Mutating a minibinder against a retinoic acid-binding protein

The target was the cellular retinoic acid-binding protein 1-like from Enteropneusta.

Target sequence: MPNFAGTWMHVKSENFSEYLKANGLNFLLASMMSKASPTLEIHQTGDEFVIRTITTMKTREQQFTVGQAFEEVHWSGGTKQSIAIFEGDKLVIKSVVDPENNPVIERELIGEDETELMMTLRKGDVVAKRYFKKRD

Starting minibinder sequence: MSKLEKELFKEFEKLAPYFKDNPKLLSALYEEKEEAYKNGNIKKFLKAVKELKEEIKELKKKKKDDDFDFGFID

Here is the predicted structure of the unmutated complex.
Amino acid sequence: MPNFAGTWMHVKSENFSEYLKANGLNFLLASMMSKASPTLEIHQTGDEFVIRTITTMKTREQQFTVGQAFEEVHWSGGTKQSIAIFEGDKLVIKSVVDPENNPVIERELIGEDETELMMTLRKGDVVAKRYFKKRD
Amino acid sequence: MSKLEKELFKEFEKLAPYFKDNPKLLSALYEEKEEAYKNGNIKKFLKAVKELKEEIKELKKKKKDDDFDFGFID
């Protein structure tokens, strides 16, 4: 099982504004938010995860066990059930209900020393990437 | 100042205060305004300003707005 634990600093994003717009954000807000450079703190014990996304404004926390449904809060205020699974070495988070019409978030370690984390964010045909480097 | 620019000034003044407690987002908002002027996209920008203003007003009416976050969507 890949070890995602650590503190990860944002390096760059690709197509993230388009991903946000595909999820229904106003294009001005999507452009504004696409300029954020968050820090990820990931705690992993076996198949149990805590992922914190840290910005200067707020820390968001996501807690789950692989294979078990968990509740997520949508940025616009709604809730939904999601599930995390491994597809090979990728940690994939998708909606329990109607996954084809909801976002899919993938995380994988890349680089020779596994010191880089790549997120792939999918909504319909729109694909975005976000790259992080391990602190230290 | 053109009629379009006067309307943008009014609508922007109504939108900007919603971001007063988010310096990074407020700075990004002013950057988008400057880009709109540079690129001649004032009409499109004005439309987006009006739409975002109304969207924020609707979101602030909901009881769970303490869970609402303009910061980051992963």
């Amino acid at each position: 099982m890949p070890n995602f634990a650590g503190t990860w600093m944002h390096v760059k994003s690709e197509n993230f504004s388009e991903y946000l717009k595909a999820n229904g954000l106003n294009f001005l807000l999507a452009s504004m938010m696409s300029k954020a450079s968050p820090t990820l703190e990931i705690h992993q014990t076996g198949d149990e995860f805590v992922i914190r996304t840290i910005t200067t404004m707020k820390t968001r926390e996501q807690q789950f066990t692989v294979g078990q449904a968990f509740e997520e809060v949508h940025w616009s205020g709604g809730t939904k059930q999601s599930i995390a699974i491994f597809e090979g070495d990728k940690l994939v988070i998708k909606s329990v209900v109607d996954p084809e019409n909801n976002p899919v978030i993938e995380r994988e370690l890349i680089g020779e020393d596994e010191t880089e984390l790549m997120m792939t964010l999918r909504k319909g045909d729109v694909v975005a990437k976000r790259y992080f480097k391990k602190r230290d | 100042m053109s009629k379009l620019e006067k309307e943008l000034f009014k609508e922007f003044e109504k939108l900007a205060p919603y971001f007063k407690d988010n310096p990074k987002l407020l700075s990004a908002l002013y950057e988008e305004k400057e880009e709109a002027y540079k690129n001649g996209n004032i009409k499109k920008f004005l439309k987006a300003v009006k739409e975002l203003k109304e969207e924020i007003k609707e979101l602030k009416k909901k009881k769970k707005d303490d869970d609402f976050d303009f910061g980051f969507i992963d």

All structures and binding changes described here were predicted by computer, and none was measured at the bench.

Round 1 tested the binder mutant L29I/E32H; predicted binding was greatly diminished. In the binder's second helix, Leu29 had rested against target Leu28 and Met32, while Glu32 formed a hydrogen bond to target Ser31 and a salt bridge to Lys35. The mutant had no reliable bound position. Lost charge pairing or the poorer helical fit of a β-branched residue could have been responsible.

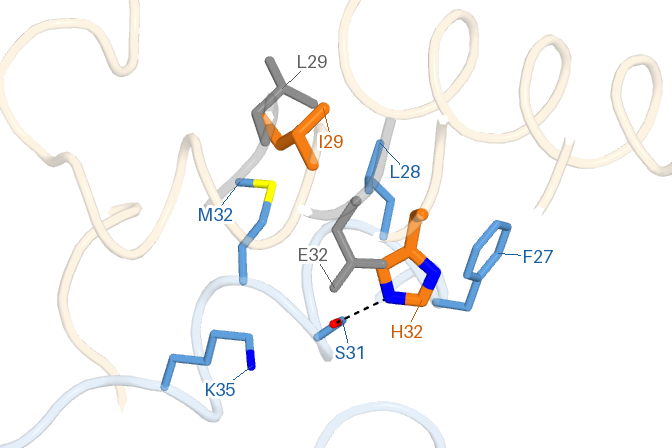
E32H and L29I near target Leu28, Ser31, Met32 and Lys35, with old side chains gray, new ones orange and target residues blue. Throughout, dashed lines are the polar contacts of just the one model drawn; the description keeps to bonds found in a majority of the models.

Round 2 introduced L46V and E55Q in the third helix, and the modelled interaction was undisturbed. Position 46 made no lasting target contact with either side chain. Glu55 had only grazed target Asn26 and Trp75, and Gln55 settled against Trp75 without evident benefit. The starting design remained the baseline.

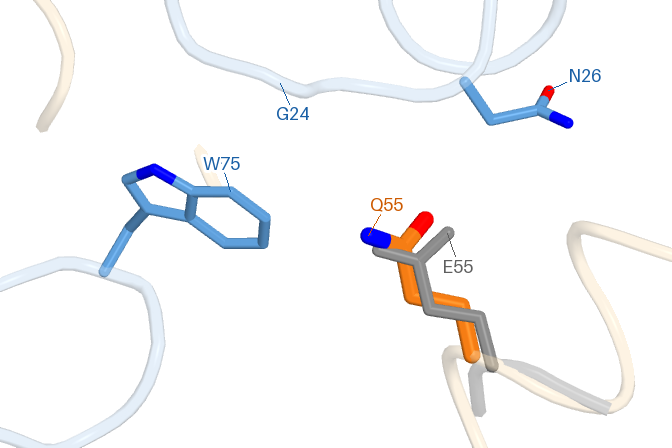
E55Q beside target Gly24, Asn26 and Trp75.

In round 3, judged against the baseline, the K24G/D74L variant's predicted hold was firmer. Binder position 24 went from brushing target Ser37 to brushing Thr56 and Met57. At the end of the binder's tail, Asp74 gave up a salt bridge to target Arg107, and Leu74 found no stable partner. These contacts did not explain the gain. Both mutations entered the baseline.

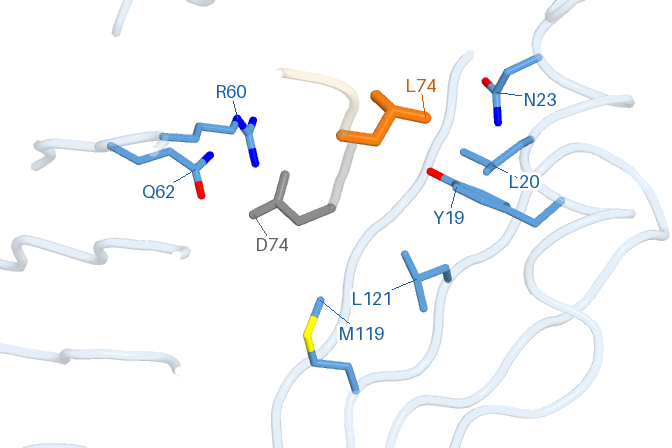
D74L with target Tyr19, Leu20, Asn23 and Arg60.

With A48F, F70I and G71A in round 4, computed binding came out much weaker than for the baseline. Binder Ala48 had fitted against target Phe27 and Leu28, Phe70 had touched target Leu29, and Gly71 had lain near Met33. No dependable complex emerged. Crowding at position 48, loss of the aromatic ring or a stiffer tail were all plausible causes.

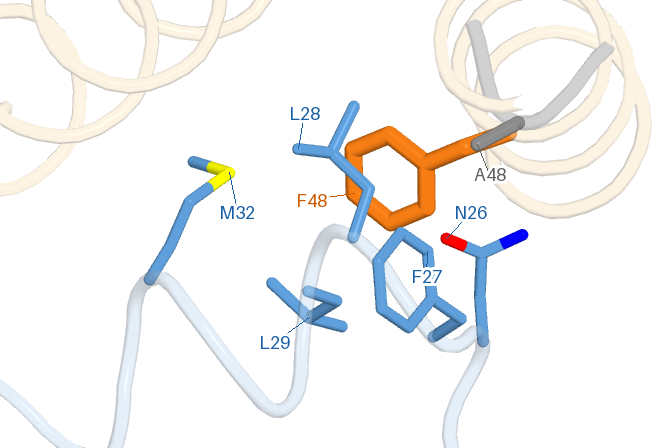
A48F laid onto the earlier complex, near target Asn26, Phe27 and Leu28.

Round 5 examined L29T with L74E. Predicted binding was sharply diminished, and the binder could not be placed with confidence. Leu74 had no steady contact to lose, whereas binder Leu29 had covered target Leu28 and Met32. Shorter, more polar threonine probably suited that greasy surface poorly, although the new charge at position 74 may also have mattered.

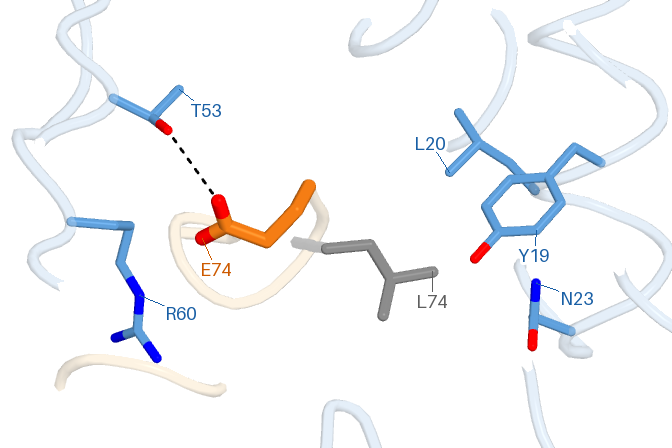
L74E near target Tyr19, Leu20, Asn23, Thr53 and Arg60.

Round 6 tested mutant E32H/I73R; modelled binding was diminished. His32 kept the hydrogen bond to target Ser31 but lost the salt bridge to Lys35. Ile73 had nestled among target Leu20, Leu25, Met33 and Trp75, whereas Arg73 reached target Gln62 and Glu72, and the binder shifted. Its new salt bridge to that glutamate apparently did not repay the combined losses.

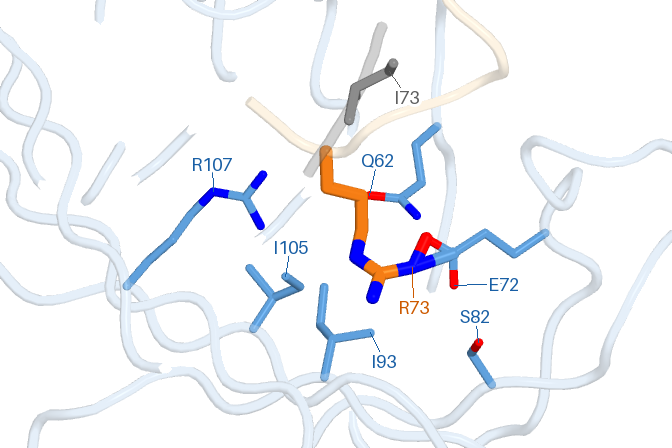
I73R near target Gln62 and Glu72, with the old binder laid onto the new complex.

Round 7 brought D67E and F72P into the tail, leaving the predicted interaction essentially undisturbed. Glu67 gained a salt bridge to target Lys58 as binder Asp69 lost contact with that lysine, perhaps an even exchange. Pro72 lay against target Arg60, as Phe72 had, and also met Val73, suggesting that the aromatic ring was dispensable. Neither mutation was kept.

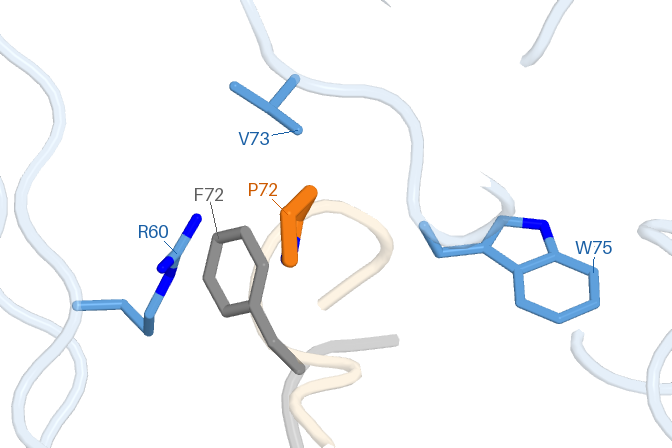
F72P beside target Arg60, Val73 and Trp75, with the old binder laid onto the new complex.

In round 8, the F19T/F70E/G71E variant's computed hold was far looser than the baseline's. Phe19, in the binder's first helix, had leaned on target Met32, and Phe70 on target Leu29. Stripping both rings while adding negative charge near target Met33 probably spoiled the hydrophobic fit, and no credible bound arrangement remained.

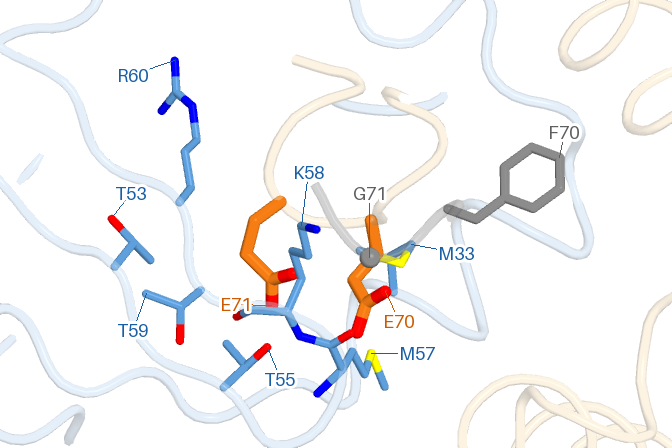
F70E and G71E laid onto the earlier complex, near target Met33, Lys58 and Arg60.

With E31F, A48D and L52N in round 9, predicted binding came out about equal to the baseline. Phe31 lay against target Lys35, as Glu31 had. Asp48 retained target Phe27 but lost Leu28, and Asn52 retained target Asn26 but lost Leu28 and Leu29. The binder shifted, with its Phe19 moving from target Met32 to Leu28, which may have compensated. The baseline stood.

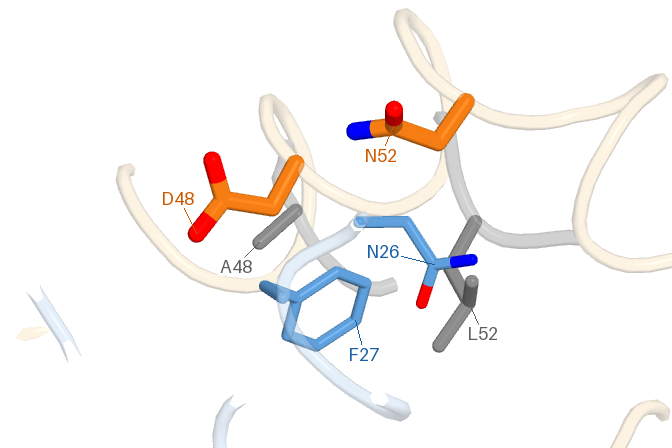
L52N and A48D near target Asn26 and Phe27, with the old binder laid onto the new complex.

Round 10 examined L25I with E35L, and expected binding was diminished. Ile25 preserved the contacts with target Met32 and Met57 and added Met33. Binder Glu35, however, had paired with target Lys35, and Leu35 made no lasting contact. The lost salt bridge was a likely cost, though isoleucine might also have strained the helix.

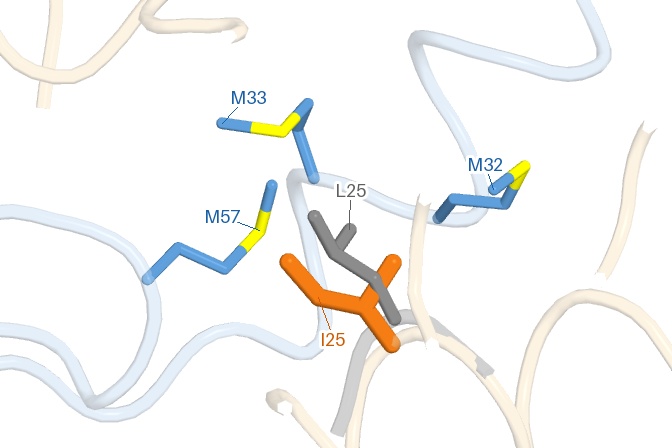
L25I among target Met32, Met33 and Met57, with the old binder laid onto the new complex.

Round 11 tested mutant E32Y/E51K; predicted binding was greatly diminished, with no trustworthy placement of the binder. Glu51 had scarcely reached target Asn26, but Glu32 had engaged target Leu28, Ser31 and Lys35. Bulky, neutral tyrosine could not reproduce that salt bridge, making it the likelier culprit.

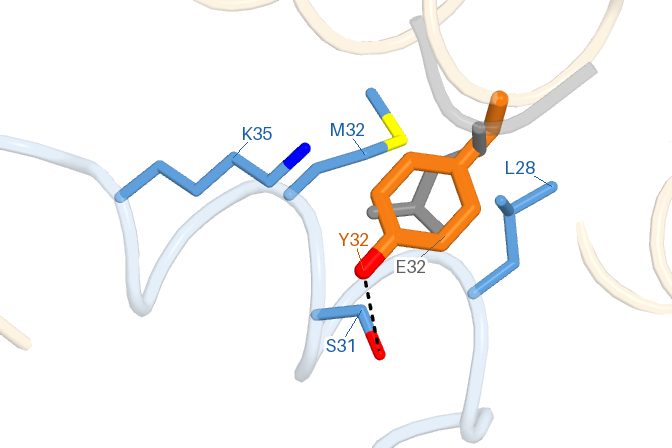
E32Y near target Leu28, Ser31, Met32 and Lys35.

Due to A48G, F72E and I73L in round 12, the modelled interaction was reinforced. Gly48 only skimmed target Phe27 and Leu28, where alanine had packed. Glu72 stayed against target Arg60 and added a salt bridge to Lys80 and a hydrogen bond to the Trp75 backbone. Leu73 kept target Leu20, Leu25 and Trp75, exchanging Met33 for Asn23. An acid beside basic residues and a leucine among nonpolar ones both made chemical sense, but their contributions could not be separated. All three mutations joined the baseline.

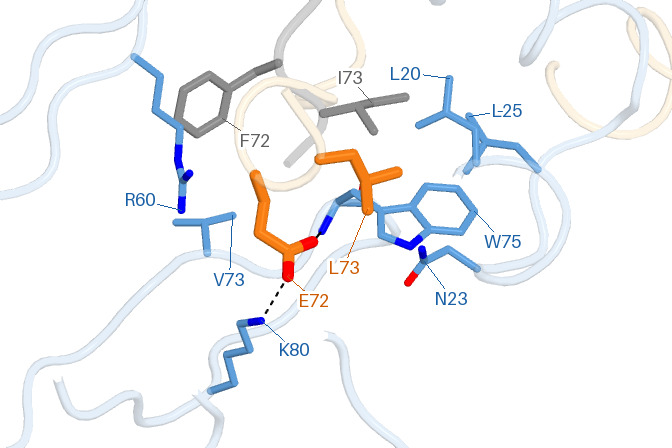
I73L and F72E among target Leu20, Leu25, Arg60, Trp75 and Lys80.

In round 13, the V49A/E55Q variant's predicted hold was firmer than the baseline's. Position 49 remained at the fringe of target Leu28. Gln55, whose amide can donate hydrogen bonds as glutamate cannot, bonded to the backbone of target Gly24 and Asn26. Binder Gly48 also gained a backbone hydrogen bond to Asn26. E55Q had brought no gain in round 2, so any benefit probably depended on the surrounding mutations. Both changes were carried forward.

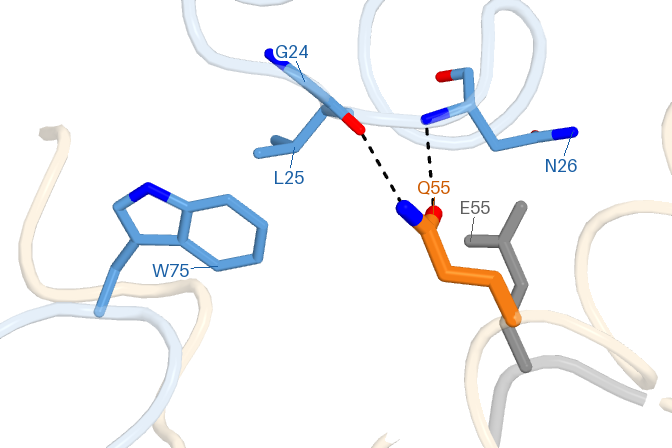
E55Q beside target Gly24, Leu25, Asn26 and Trp75.

With E51A and E72R in round 14, computed binding came out level with the baseline. Position 51 stayed peripheral. Arg72 forfeited the salt bridges that binder Glu72 now made to target Lys58 and Arg60, but kept the backbone hydrogen bond to Arg60 and the packing on Val73 and Trp75, and bonded to the target His74 backbone. Charge here seemed to matter little. The mutations were set aside.

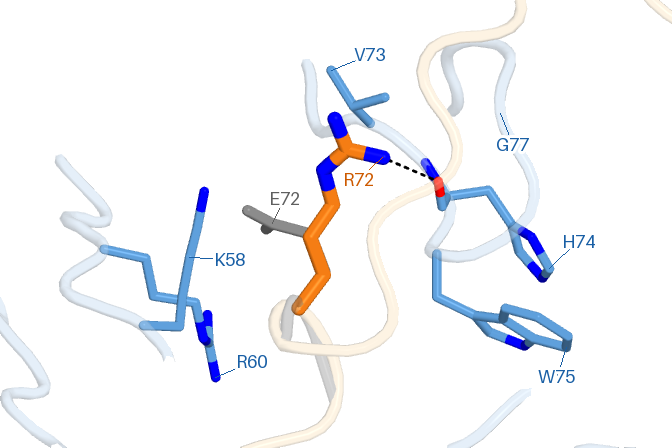
E72R near target Lys58, Arg60, Val73, His74 and Trp75.

Round 15 examined L25R, E32F and K63R together. Predicted binding was diminished. Arg25 kept target Met32 but lost Met57, and binder Asn22 and Gly24 lost their hydrogen bonds to the target backbone. Phe32 gave up the polar links to target Ser31 and Lys35. Arg63 left target Gly77 and bonded to the Trp75 backbone, but lay close to the like charge of Arg60. Any of these changes could have contributed.

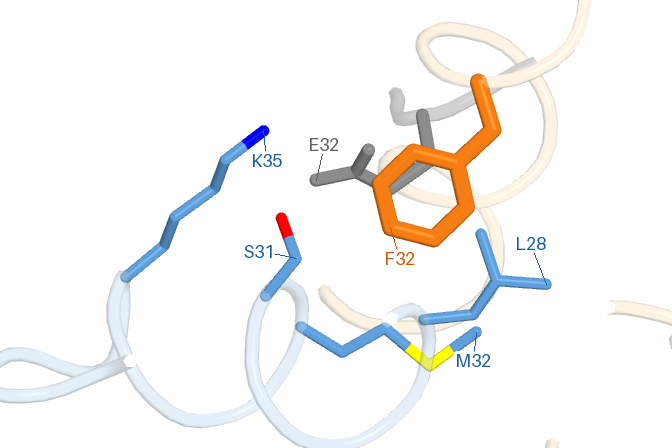
E32F beside target Leu28, Ser31, Met32 and Lys35.

Round 16 tested mutant F45Y/G48S; modelled binding was diminished. Tyr45 still rested on target Leu28, and Ser48 kept the backbone hydrogen bond to target Asn26. The local contacts offered no explanation, although farther away binder Glu72 lost its salt bridge to target Lys58 and Leu74 parted from Met57.

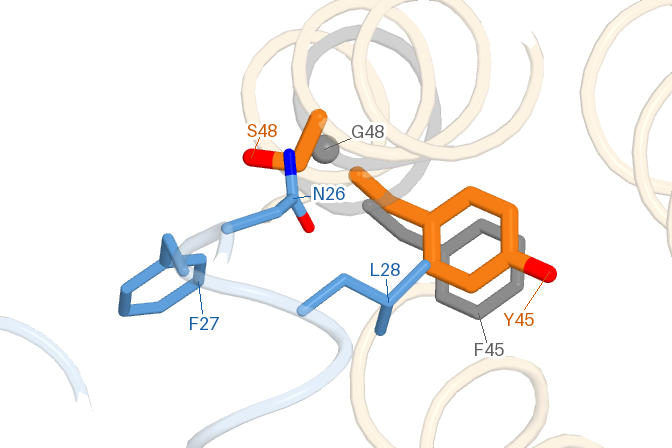
G48S and F45Y near target Asn26, Phe27 and Leu28.

Due to G71A and L74D in round 17, the predicted interaction was undermined. Ala71 packed against target Arg60, which glycine had merely approached. By this stage Leu74 had settled among target Phe16, Met33, Ala36, Thr55 and Met57, with a backbone hydrogen bond to Arg130. Asp74 made only glancing contacts, probably because a carboxylate was ill suited to that largely nonpolar pocket.

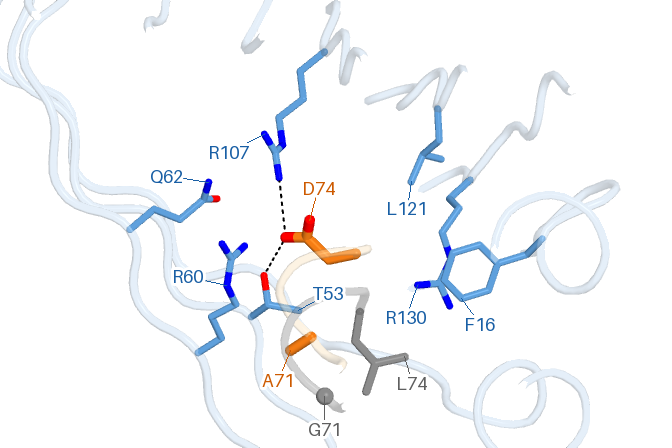
L74D and G71A near target Phe16, Arg60, Arg107 and Arg130.

In round 18, the F19N/A28M variant's computed hold was far looser than the baseline's. Asn19 lost the contact that Phe19 had made with target Met32. Met28 extended beyond target Met32 to Met33 and Met57, but binder Leu25 lost Met32, and Asn22 and Gly24 lost their hydrogen bonds to the target backbone. The longer side chain may have displaced its neighbors, compounding the missing ring.

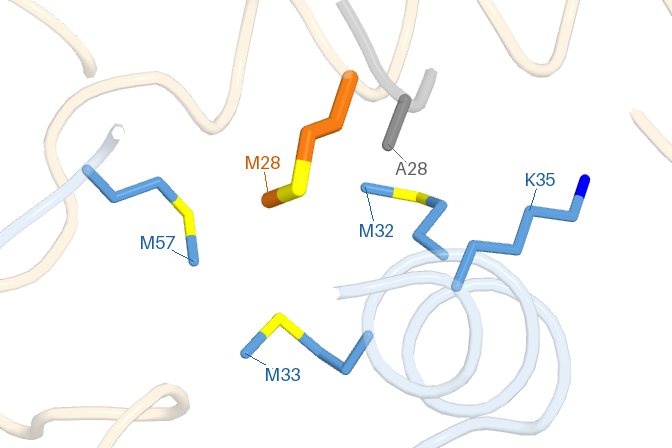
A28M among target Met32, Met33, Lys35 and Met57.

The best design was therefore that of round 13, carrying K24G, A48G, V49A, E55Q, F72E, I73L and D74L. It was predicted to bind far better than the starting design, with a confidently modelled interface.

Final sequence: MSKLEKELFKEFEKLAPYFKDNPGLLSALYEEKEEAYKNGNIKKFLKGAKELKEQIKELKKKKKDDDFDFGELL

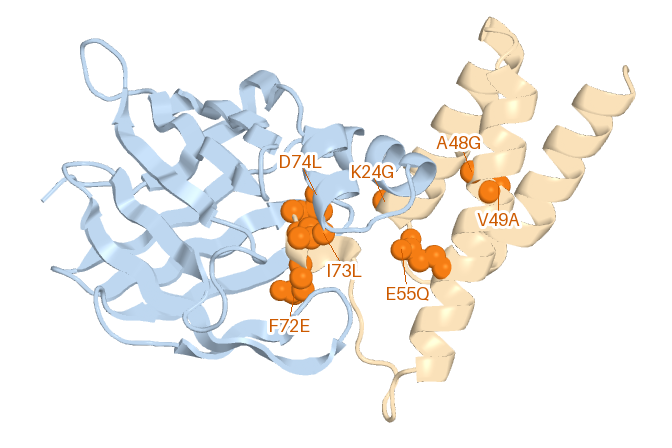
The final complex, with the target pale blue, the binder pale orange and the mutated side chains as orange spheres.

The predictions favored hydrophobic cover for the target's helical Leu28, Leu29, Met32 and Met33, supplied by binder Phe19, Leu25, Ala28, Leu29, Phe45 and Phe70. They also favored leucines at binder positions 73 and 74, the first against target Leu20, Leu25 and Trp75 and the second in the pocket by Phe16 and Met57. Around this core, the preferred design used Glu32 and Glu35 to pair with target Lys35, glycines at 24 and 48 to hydrogen-bond with target Thr56 and Asn26, and Gln55 to reach the backbone of target Gly24 and Asn26. Position 72 tolerated very different side chains.

Because mutations were always combined, individual assignments remained inferences. The predictions nevertheless argued against replacing binder Leu29, Glu32 or Phe70, putting polar residues at 19, adding much bulk at 28 or 48, and placing charges at 25, 73 or 74.